# Mutating a helical minibinder against a Runella DUF4974 protein

The starting design was a 70-residue minibinder that lay with all three of its helices against the target, a DUF4974 domain-containing protein from Runella. The structures and binding effects described here are model predictions, and experiments might show otherwise.

Target sequence: MPNQYAFYSAADFVIDDAFLKHQLTPTPASTDWWNSWLAENPSQQEEWNKAVQLLEAVRLGLNDYTRTYLTPETEAMLLSRIQATNRLHDEEEAPTRSLWSQPWIRYVAAASVVGLIGIGWWGQQSFQRRTQPYQAYVATLDESKIEKVNQGDKPLYFQLPDGSKVTLFAKSRLSFDHFFGKKNRSVYLSGKAFFEVKKQPNSPFFVYANELVTKVLGTSFVVQAYPNDKQVEVQVKTGKVSVFTQNDPSKAQKLSNRELEGIVLTPNQQITLNRQELRLARALVPEPQLLAQPIPLPAFEFEEAPVPQVLDLIEKAYGIHIVYDAELLSSCTLTASLSEESLAQKIKLICQAIDATSETIDAQIIIYSKGCH

Starting binder: MSLKRLQDRASIAFYKALKYLRNDDEPLFINKVFFNGGDDIDDDIKEIKEKYKEKYIEYIKKILIIFKKL

Modelled complex:
Amino acid sequence: MPNQYAFYSAADFVIDDAFLKHQLTPTPASTDWWNSWLAENPSQQEEWNKAVQLLEAVRLGLNDYTRTYLTPETEAMLLSRIQATNRLHDEEEAPTRSLWSQPWIRYVAAASVVGLIGIGWWGQQSFQRRTQPYQAYVATLDESKIEKVNQGDKPLYFQLPDGSKVTLFAKSRLSFDHFFGKKNRSVYLSGKAFFEVKKQPNSPFFVYANELVTKVLGTSFVVQAYPNDKQVEVQVKTGKVSVFTQNDPSKAQKLSNRELEGIVLTPNQQITLNRQELRLARALVPEPQLLAQPIPLPAFEFEEAPVPQVLDLIEKAYGIHIVYDAELLSSCTLTASLSEESLAQKIKLICQAIDATSETIDAQIIIYSKGCH
Amino acid sequence: MSLKRLQDRASIAFYKALKYLRNDDEPLFINKVFFNGGDDIDDDIKEIKEKYKEKYIEYIKKILIIFKKL
Repeated sequence: MPNQYAFYSAADFVIDDAFLKHQLTPTPASTDWWNSWLAENPSQQEEWNKAVQLLEAVRLGLNDYTRTYLTPETEAMLLSRIQATNRLHDEEEAPTRSLWSQPWIRYVAAASVVGLIGIGWWGQQSFQRRTQPYQAYVATLDESKIEKVNQGDKPLYFQLPDGSKVTLFAKSRLSFDHFFGKKNRSVYLSGKAFFEVKKQPNSPFFVYANELVTKVLGTSFVVQAYPNDKQVEVQVKTGKVSVFTQNDPSKAQKLSNRELEGIVLTPNQQITLNRQELRLARALVPEPQLLAQPIPLPAFEFEEAPVPQVLDLIEKAYGIHIVYDAELLSSCTLTASLSEESLAQKIKLICQAIDATSETIDAQIIIYSKGCH
Repeated sequence: MSLKRLQDRASIAFYKALKYLRNDDEPLFINKVFFNGGDDIDDDIKEIKEKYKEKYIEYIKKILIIFKKL
């Protein structure tokens, strides 16, 4: 056979329909065919291996994104729709006669009405619990609970029994069990608070705020979760923060595990939960700040500096990830003073200087370039 | 092209594709079914895999087409 694959690069393989079908949905026939072809074309083994590695890297990245952003509620709803559609073809119902003419049907009808009223009452109860999660949390605490309330406009400062510091903002409440710091470190929040949590790796700290659970080991972070907000927001100042929803299927494991699992936020990152869709979105905070360093980083003063070195310094200074083609940009240089510029302005000025563009996606800065000549 | 440059371009293509997939739950659900399909015990999941395998290939191919255009 003429063999177009004999001259394929890895980039040609990964968009080939026969290659993709084999790699993603293998059959014994496709496996035999490709194994035989590789045996007859050993010079293509390197490009084949690169193509397989590239495809697997994309699959792993997409799976990590899916685990992060596909909510269990949405998953269950989509699965239920698909299963219901499949079952519609298996049932036909005979025409029904009027049942109202039979005396015993009046008793069944009355029971059905009572049942529908009960279902409506339970549905209203469930709706109220969804819209007032703080009251539901506090109701599970015993009578010896501790509540801090800020009715005023100025921040309220206090210390938790474990030595952690809380700044409770206007119109906010925070509750915890009197056993806090002895058995667990769990707090329940309505409104906005800044937490400076004392580092205890063996005793995780949990913030329950609306539908979001925030887990930390010793960090500083902000939670905003007012009762009528459409969103819940968590911003990280220092350390690492893990977040998950109350309906997470792995909730029990995440509550009992001492490690941070799932979506992990680092400094200058934030997460927003849409409360209706239960969808999480990770982003950079609006005003990213330079991180404290043990040894001061060099000033952002560059003279004919390779752009990859400039970007690496920015990554370290802000604790962020910048995605770009390093080999392509290695020929680009920068002469600039960026010390007084925000992160957004630093990236904008670099991109302008090398005729590139950028985007921020999932708290990553992506740089698109054709290189420098 | 070096392996490092292929990896860098793959990362760029992945994040670019995520921009278009961010608010569509169907591609994410299909991806979960096929990637995590270790629950092969459930006959309903097997039926879903068979129904959607071509859509799964299509979603993966969209990401890889972005890679090639870079």

Helix 1 crossed a patch of target strands, where the binder's Ile12 and Tyr15 rested against Val323 and Ile366. Near its start, the binder's Ser2 and Arg5 engaged the target's acidic Glu327 and Asp325. Helix 2 followed a largely helical stretch of the target from Arg59 to Ile82, mostly through nonpolar side chains. Helix 3 covered the target's Val14, Ile15 and Leu24, with salt bridges to Asp12 and Asp17 alongside.

## Step 1: proline 27 to phenylalanine

Changing the binder's proline 27 to phenylalanine, early in helix 2, gave a better predicted binder. The proline had made no lasting contact with the target, whereas the new ring reached the target's Leu62. Helix 1 also picked up contacts, including Tyr15 with the target's Ile361 and Arg22 with its Tyr65, although the binder's Leu64 lost touch with Leu54 on the target.

An aromatic ring against a leucine buries nonpolar surface on both partners, which probably accounted for much of the gain. Phe27 was kept, and this design became the baseline, the best so far and the one to be mutated next.

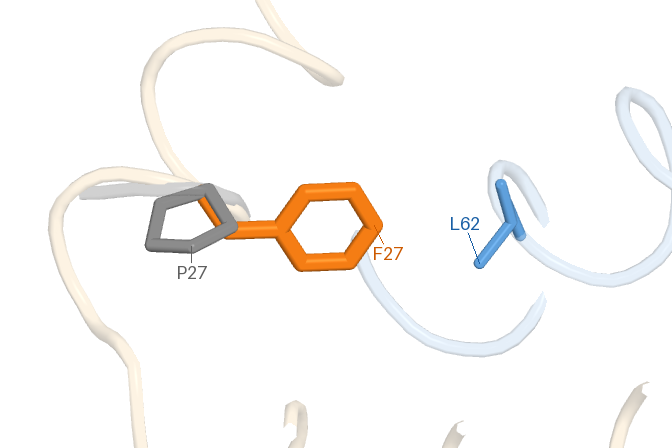
Proline 27 to phenylalanine, with the old side chain in gray, the new one in orange and the target's Leu62 in blue. Only one of the repeated predictions is pictured each time, with dashes for its possible hydrogen bonds; a bond that most other predictions lack is treated as absent in the text.

## Step 2: aspartate 25 to proline

With aspartate 25 mutated to proline, in the loop before helix 2, the binder was predicted to bind more tightly. The aspartate had formed a salt bridge with the target's Arg279, and the proline found no stable partner. Nearby, Phe27 gained a contact with the target's Tyr65, while the binder's Asn31 exchanged its hydrogen bonds for packing against the target's Thr66.

The contacts alone did not explain the gain. Proline restricts the backbone and often suits the approach to a helix, so it may have settled the start of helix 2. Pro25 joined Phe27 in the baseline.

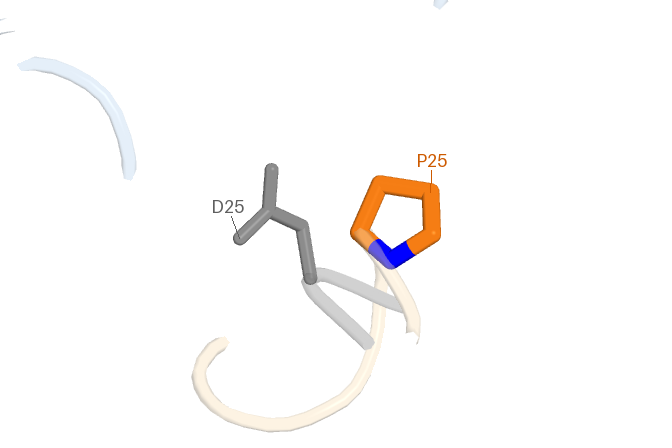
Aspartate 25 to proline, with the old binder laid onto the new pose and no target residue near enough to draw.

## Step 3: arginine 22 to asparagine

The mutation of arginine 22 to asparagine, late in helix 1, was computed to be unfavorable. The arginine had lain against the target's Tyr65, but the asparagine only grazed Arg279. The backbone of the binder's Asn23 gained a hydrogen bond to that same target arginine, yet Tyr15 and Phe27 lost their respective contacts with the target's Ile361 and Tyr65.

Arginine can lay its long chain and flat, charged tip against an aromatic ring, and asparagine was presumably a poor substitute in that role. The baseline kept Arg22.

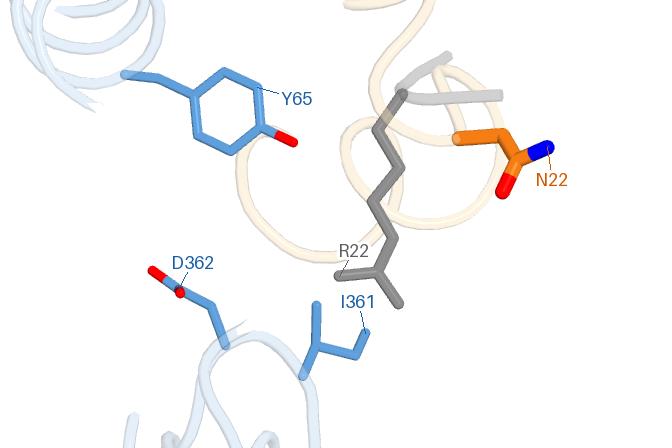
Arginine 22 to asparagine, shown with the target's Tyr65, Ile361 and Asp362.

## Step 4: glutamate 26 to arginine

Turning glutamate 26 to arginine in helix 2 produced a far poorer predicted binder. In the baseline, the glutamate had made a salt bridge with the target's Arg81. The mutant could not be placed reliably on the target, so there were no new contacts to interpret. The likeliest cause was the charge reversal, which would replace an attraction with repulsion between arginines. Glu26 stayed.

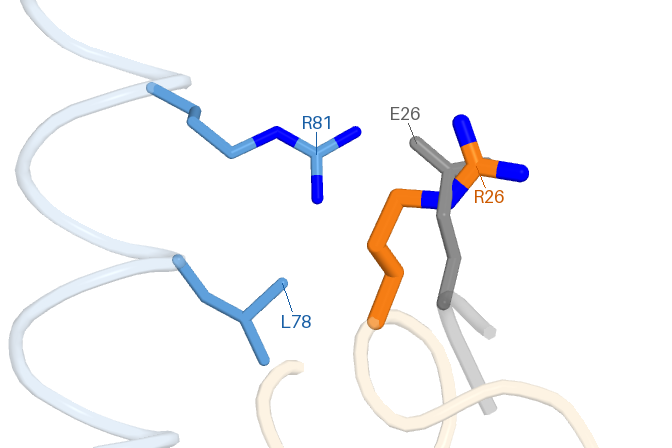
Glutamate 26 to arginine, with the target's Leu78 and Arg81.

## Step 5: tyrosine 15 to methionine

Mutating tyrosine 15 to methionine in helix 1 was predicted to impair binding. The tyrosine had spread across the target's Val323, Ile361, Gln364 and Ile366. Methionine held most of that patch but no longer reached Val323, and farther away the binder's Arg5 and Phe27 lost contact with the target's Leu328 and Tyr65, respectively.

A broad, rigid ring probably covered this strand surface better than a narrow, flexible chain could. The mutation was not carried forward.

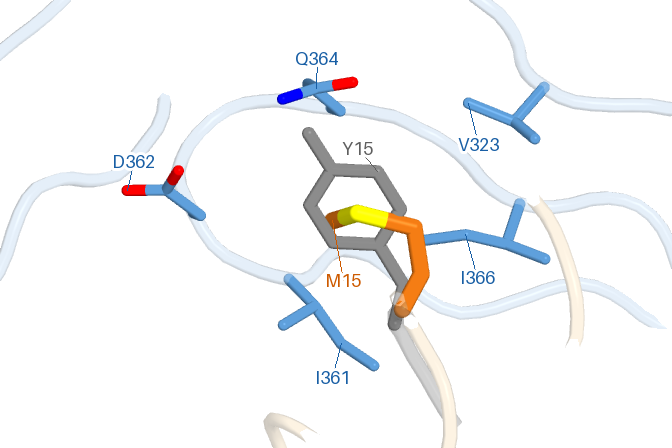
Tyrosine 15 to methionine, among the target's Val323, Ile361, Gln364 and Ile366.

## Step 6: arginine 22 to methionine

When arginine 22 was changed to methionine, the design was predicted to bind more weakly than the baseline. In place of arginine's steady contact with the target's Tyr65, methionine merely brushed Tyr65, Arg279 and Ile361. Along the same helix, Ile12 came away from the target's Val323 and Tyr15 from its Ile361.

Neither a short polar residue nor a longer nonpolar one had preserved the packing against Tyr65. That suggested the position depended on arginine's full reach, its charged tip or both, and Arg22 again remained.

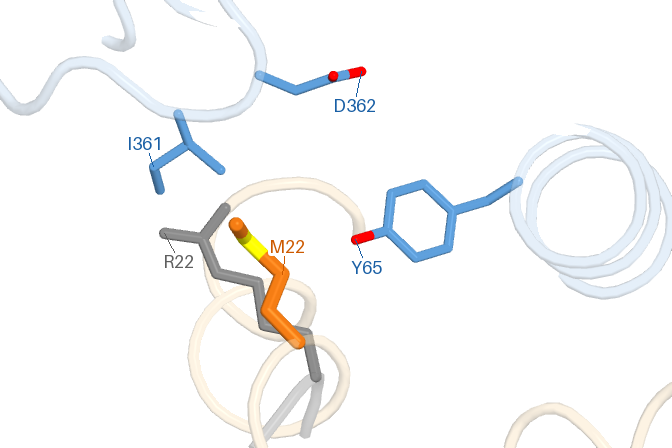
Arginine 22 to methionine, beside the target's Tyr65, Ile361 and Asp362.

## Step 7: phenylalanine 27 to tryptophan

Enlarging phenylalanine 27 to tryptophan left the design less likely to bind, by the model. Both rings lay against the target's Leu62 and Tyr65, so the extra bulk found no new partner. The binder's Asn31 went from packing against the target's Thr66 back to hydrogen bonding, and Ile57 lost its contact with the target's Leu20.

These small changes gave no clear cause, though the larger ring may have fitted less comfortably between helix 2 and the target. The baseline retained phenylalanine.

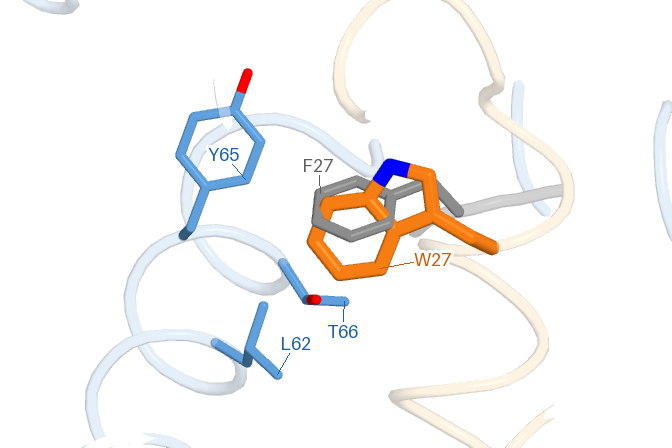
Phenylalanine 27 to tryptophan, with the target's Leu62, Tyr65 and Thr66.

## Step 8: serine 2 to tyrosine

The change of serine 2 to tyrosine, just ahead of helix 1, was computed to be strongly unfavorable. Serine had hydrogen-bonded to the target's Glu327, whereas tyrosine leaned on its Lys50, and the binder shifted position. The backbone of the binder's Met1 lost its hydrogen bond to that lysine, and Arg5 no longer nestled against the target's Asp325 and Leu328.

A small hydroxyl side chain can bond to a carboxylate at close quarters. Tyrosine carries its hydroxyl much farther out, and accommodating the ring seems to have unseated this end of the binder. Ser2 was kept.

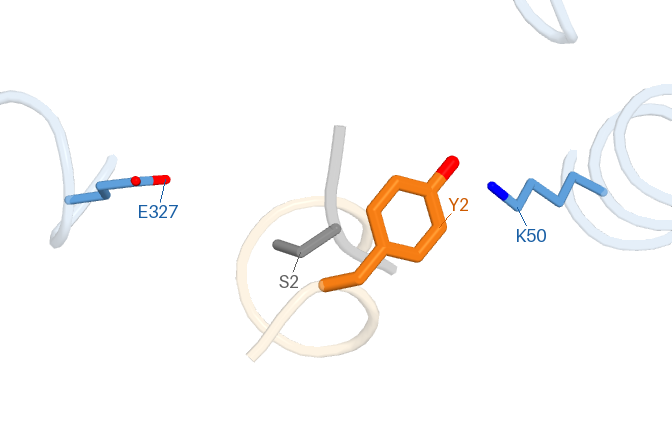
Serine 2 to tyrosine, shown with the target's Lys50 and Glu327.

## Step 9: tyrosine 56 to leucine

In helix 3, mutating tyrosine 56 to leucine was predicted to impair binding severely. The tyrosine had both rested against the target's Leu24 and hydrogen-bonded to its Arg59, and leucine sustained neither interaction. A new salt bridge between the binder's Glu54 and the target's Lys21 did not make up the difference.

This site apparently suited a long aromatic side chain with a polar tip, and leucine is shorter and has no hydroxyl. The baseline was unchanged.

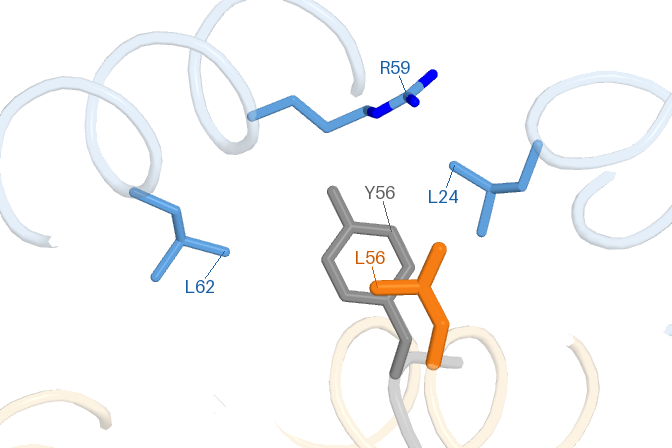
Tyrosine 56 to leucine, with the target's Leu24, Arg59 and Leu62.

## Step 10: glutamine 7 to leucine

Changing glutamine 7 to leucine in helix 1 was predicted to improve binding. Glutamine had had no consistent partner, but leucine settled against the target's Leu54, and one turn away the binder's Leu3 gained a contact with the target's Lys50. The binder's Asp8 and Leu64 gave up contacts with the target's Tyr324 and Leu54, respectively.

As at position 27, an idle residue had become a hydrophobic one within reach of a target leucine, and the added burial plausibly drove the gain. Leu7 entered the baseline.

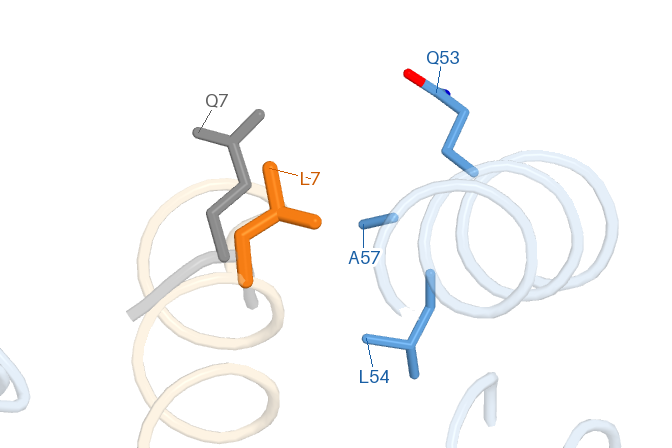
Glutamine 7 to leucine, beside the target's Gln53, Leu54 and Ala57.

## Step 11: arginine 5 to serine

Shortening arginine 5 to serine in helix 1 left predicted binding about the same. The arginine had stretched along the target's Asp325, Glu327 and Leu328, forming a salt bridge with the aspartate. Serine hydrogen-bonded to Asp325 instead and still touched Glu327.

Salt bridges near solvent often contribute little net energy, so a short hydrogen-bond donor may have served equally well. With no clear gain, the baseline kept Arg5.

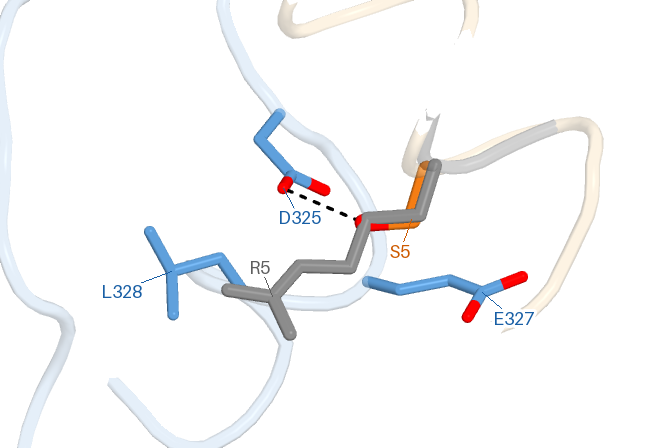
Arginine 5 to serine, with the target's Asp325, Glu327 and Leu328.

## Step 12: leucine 3 to phenylalanine

The mutation of leucine 3 to phenylalanine, at the start of helix 1, was computed to be roughly neutral. Either side chain lay against the target's Lys50 and Gln53, and the only addition was a distant hydrogen bond from the binder's Phe34 backbone to the target's Arg59. Lysine and glutamine offer limited nonpolar surface, which leucine probably covered already. Leu3 remained.

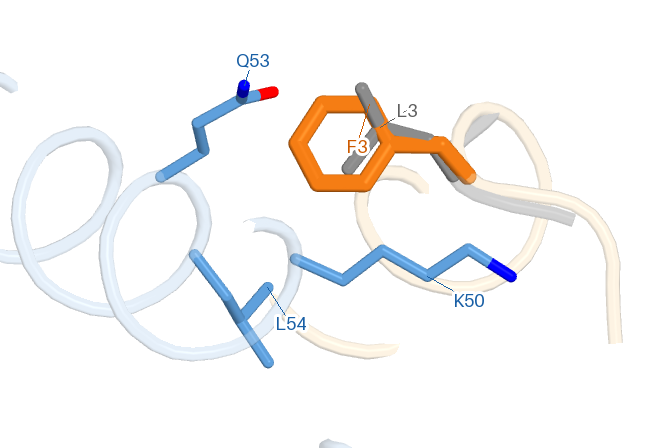
Leucine 3 to phenylalanine, shown with the target's Lys50, Gln53 and Leu54.

## Step 13: phenylalanine 14 to leucine

Changing phenylalanine 14 to leucine, midway along helix 1, gave neither a better nor a poorer predicted binder. Leucine met the target's Gly61 and Leu62 just as the ring had. Elsewhere, Phe27 lost the target's Tyr65, while Pro25 reached its Thr74 and the binder's Asn31 regained hydrogen bonds. Nonpolar cover seemed sufficient here, aromatic or not, and the baseline kept Phe14.

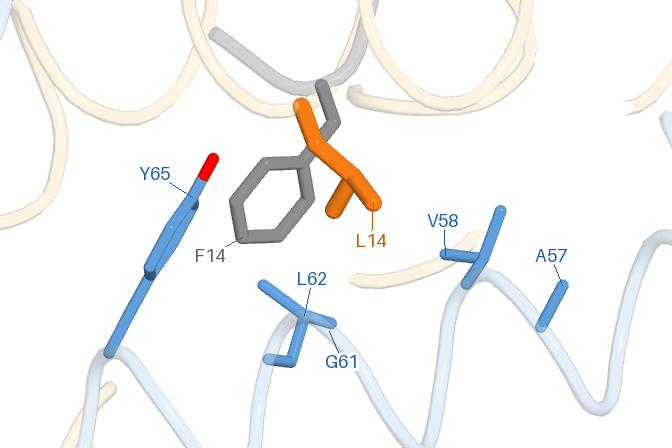
Phenylalanine 14 to leucine, among the target's Val58, Gly61, Leu62 and Tyr65.

## The design with Leu7, Pro25 and Phe27

The best design came from step 10 and combined proline 27 to phenylalanine, aspartate 25 to proline and glutamine 7 to leucine. It was a far better predicted binder than the start, with a confidently modelled interface.

Final binder: MSLKRLLDRASIAFYKALKYLRNDPEFLFINKVFFNGGDDIDDDIKEIKEKYKEKYIEYIKKILIIFKKL

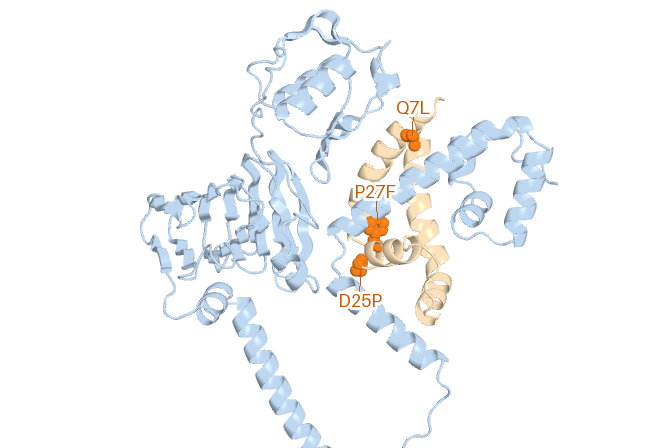
The final complex, with the target in pale blue, the binder in pale orange and the mutated side chains Leu7, Pro25 and Phe27 as orange spheres.

The predictions favored well-fitted hydrophobic side chains against the target's helices: leucine at binder position 7 for Leu54, and phenylalanine at 27 for Leu62 and Tyr65. They also favored tyrosine at 15 over the strands, tyrosine at 56 for the target's Leu24 and Arg59, and proline in the loop at 25. The preferred polar residues were serine at 2, arginine at 22 and glutamate at 26, facing the target's Glu327, Tyr65 and Arg81, respectively. Positions 3, 5 and 14 each tolerated the one alternative tried.

By these predictions, the changes most to be avoided were a positive charge at 26, a bulky ring at 2 and the loss of the hydrogen-bonding aromatic at 56. Tryptophan at 27, methionine at 15 and shorter, uncharged residues at 22 carried smaller but clear computed penalties.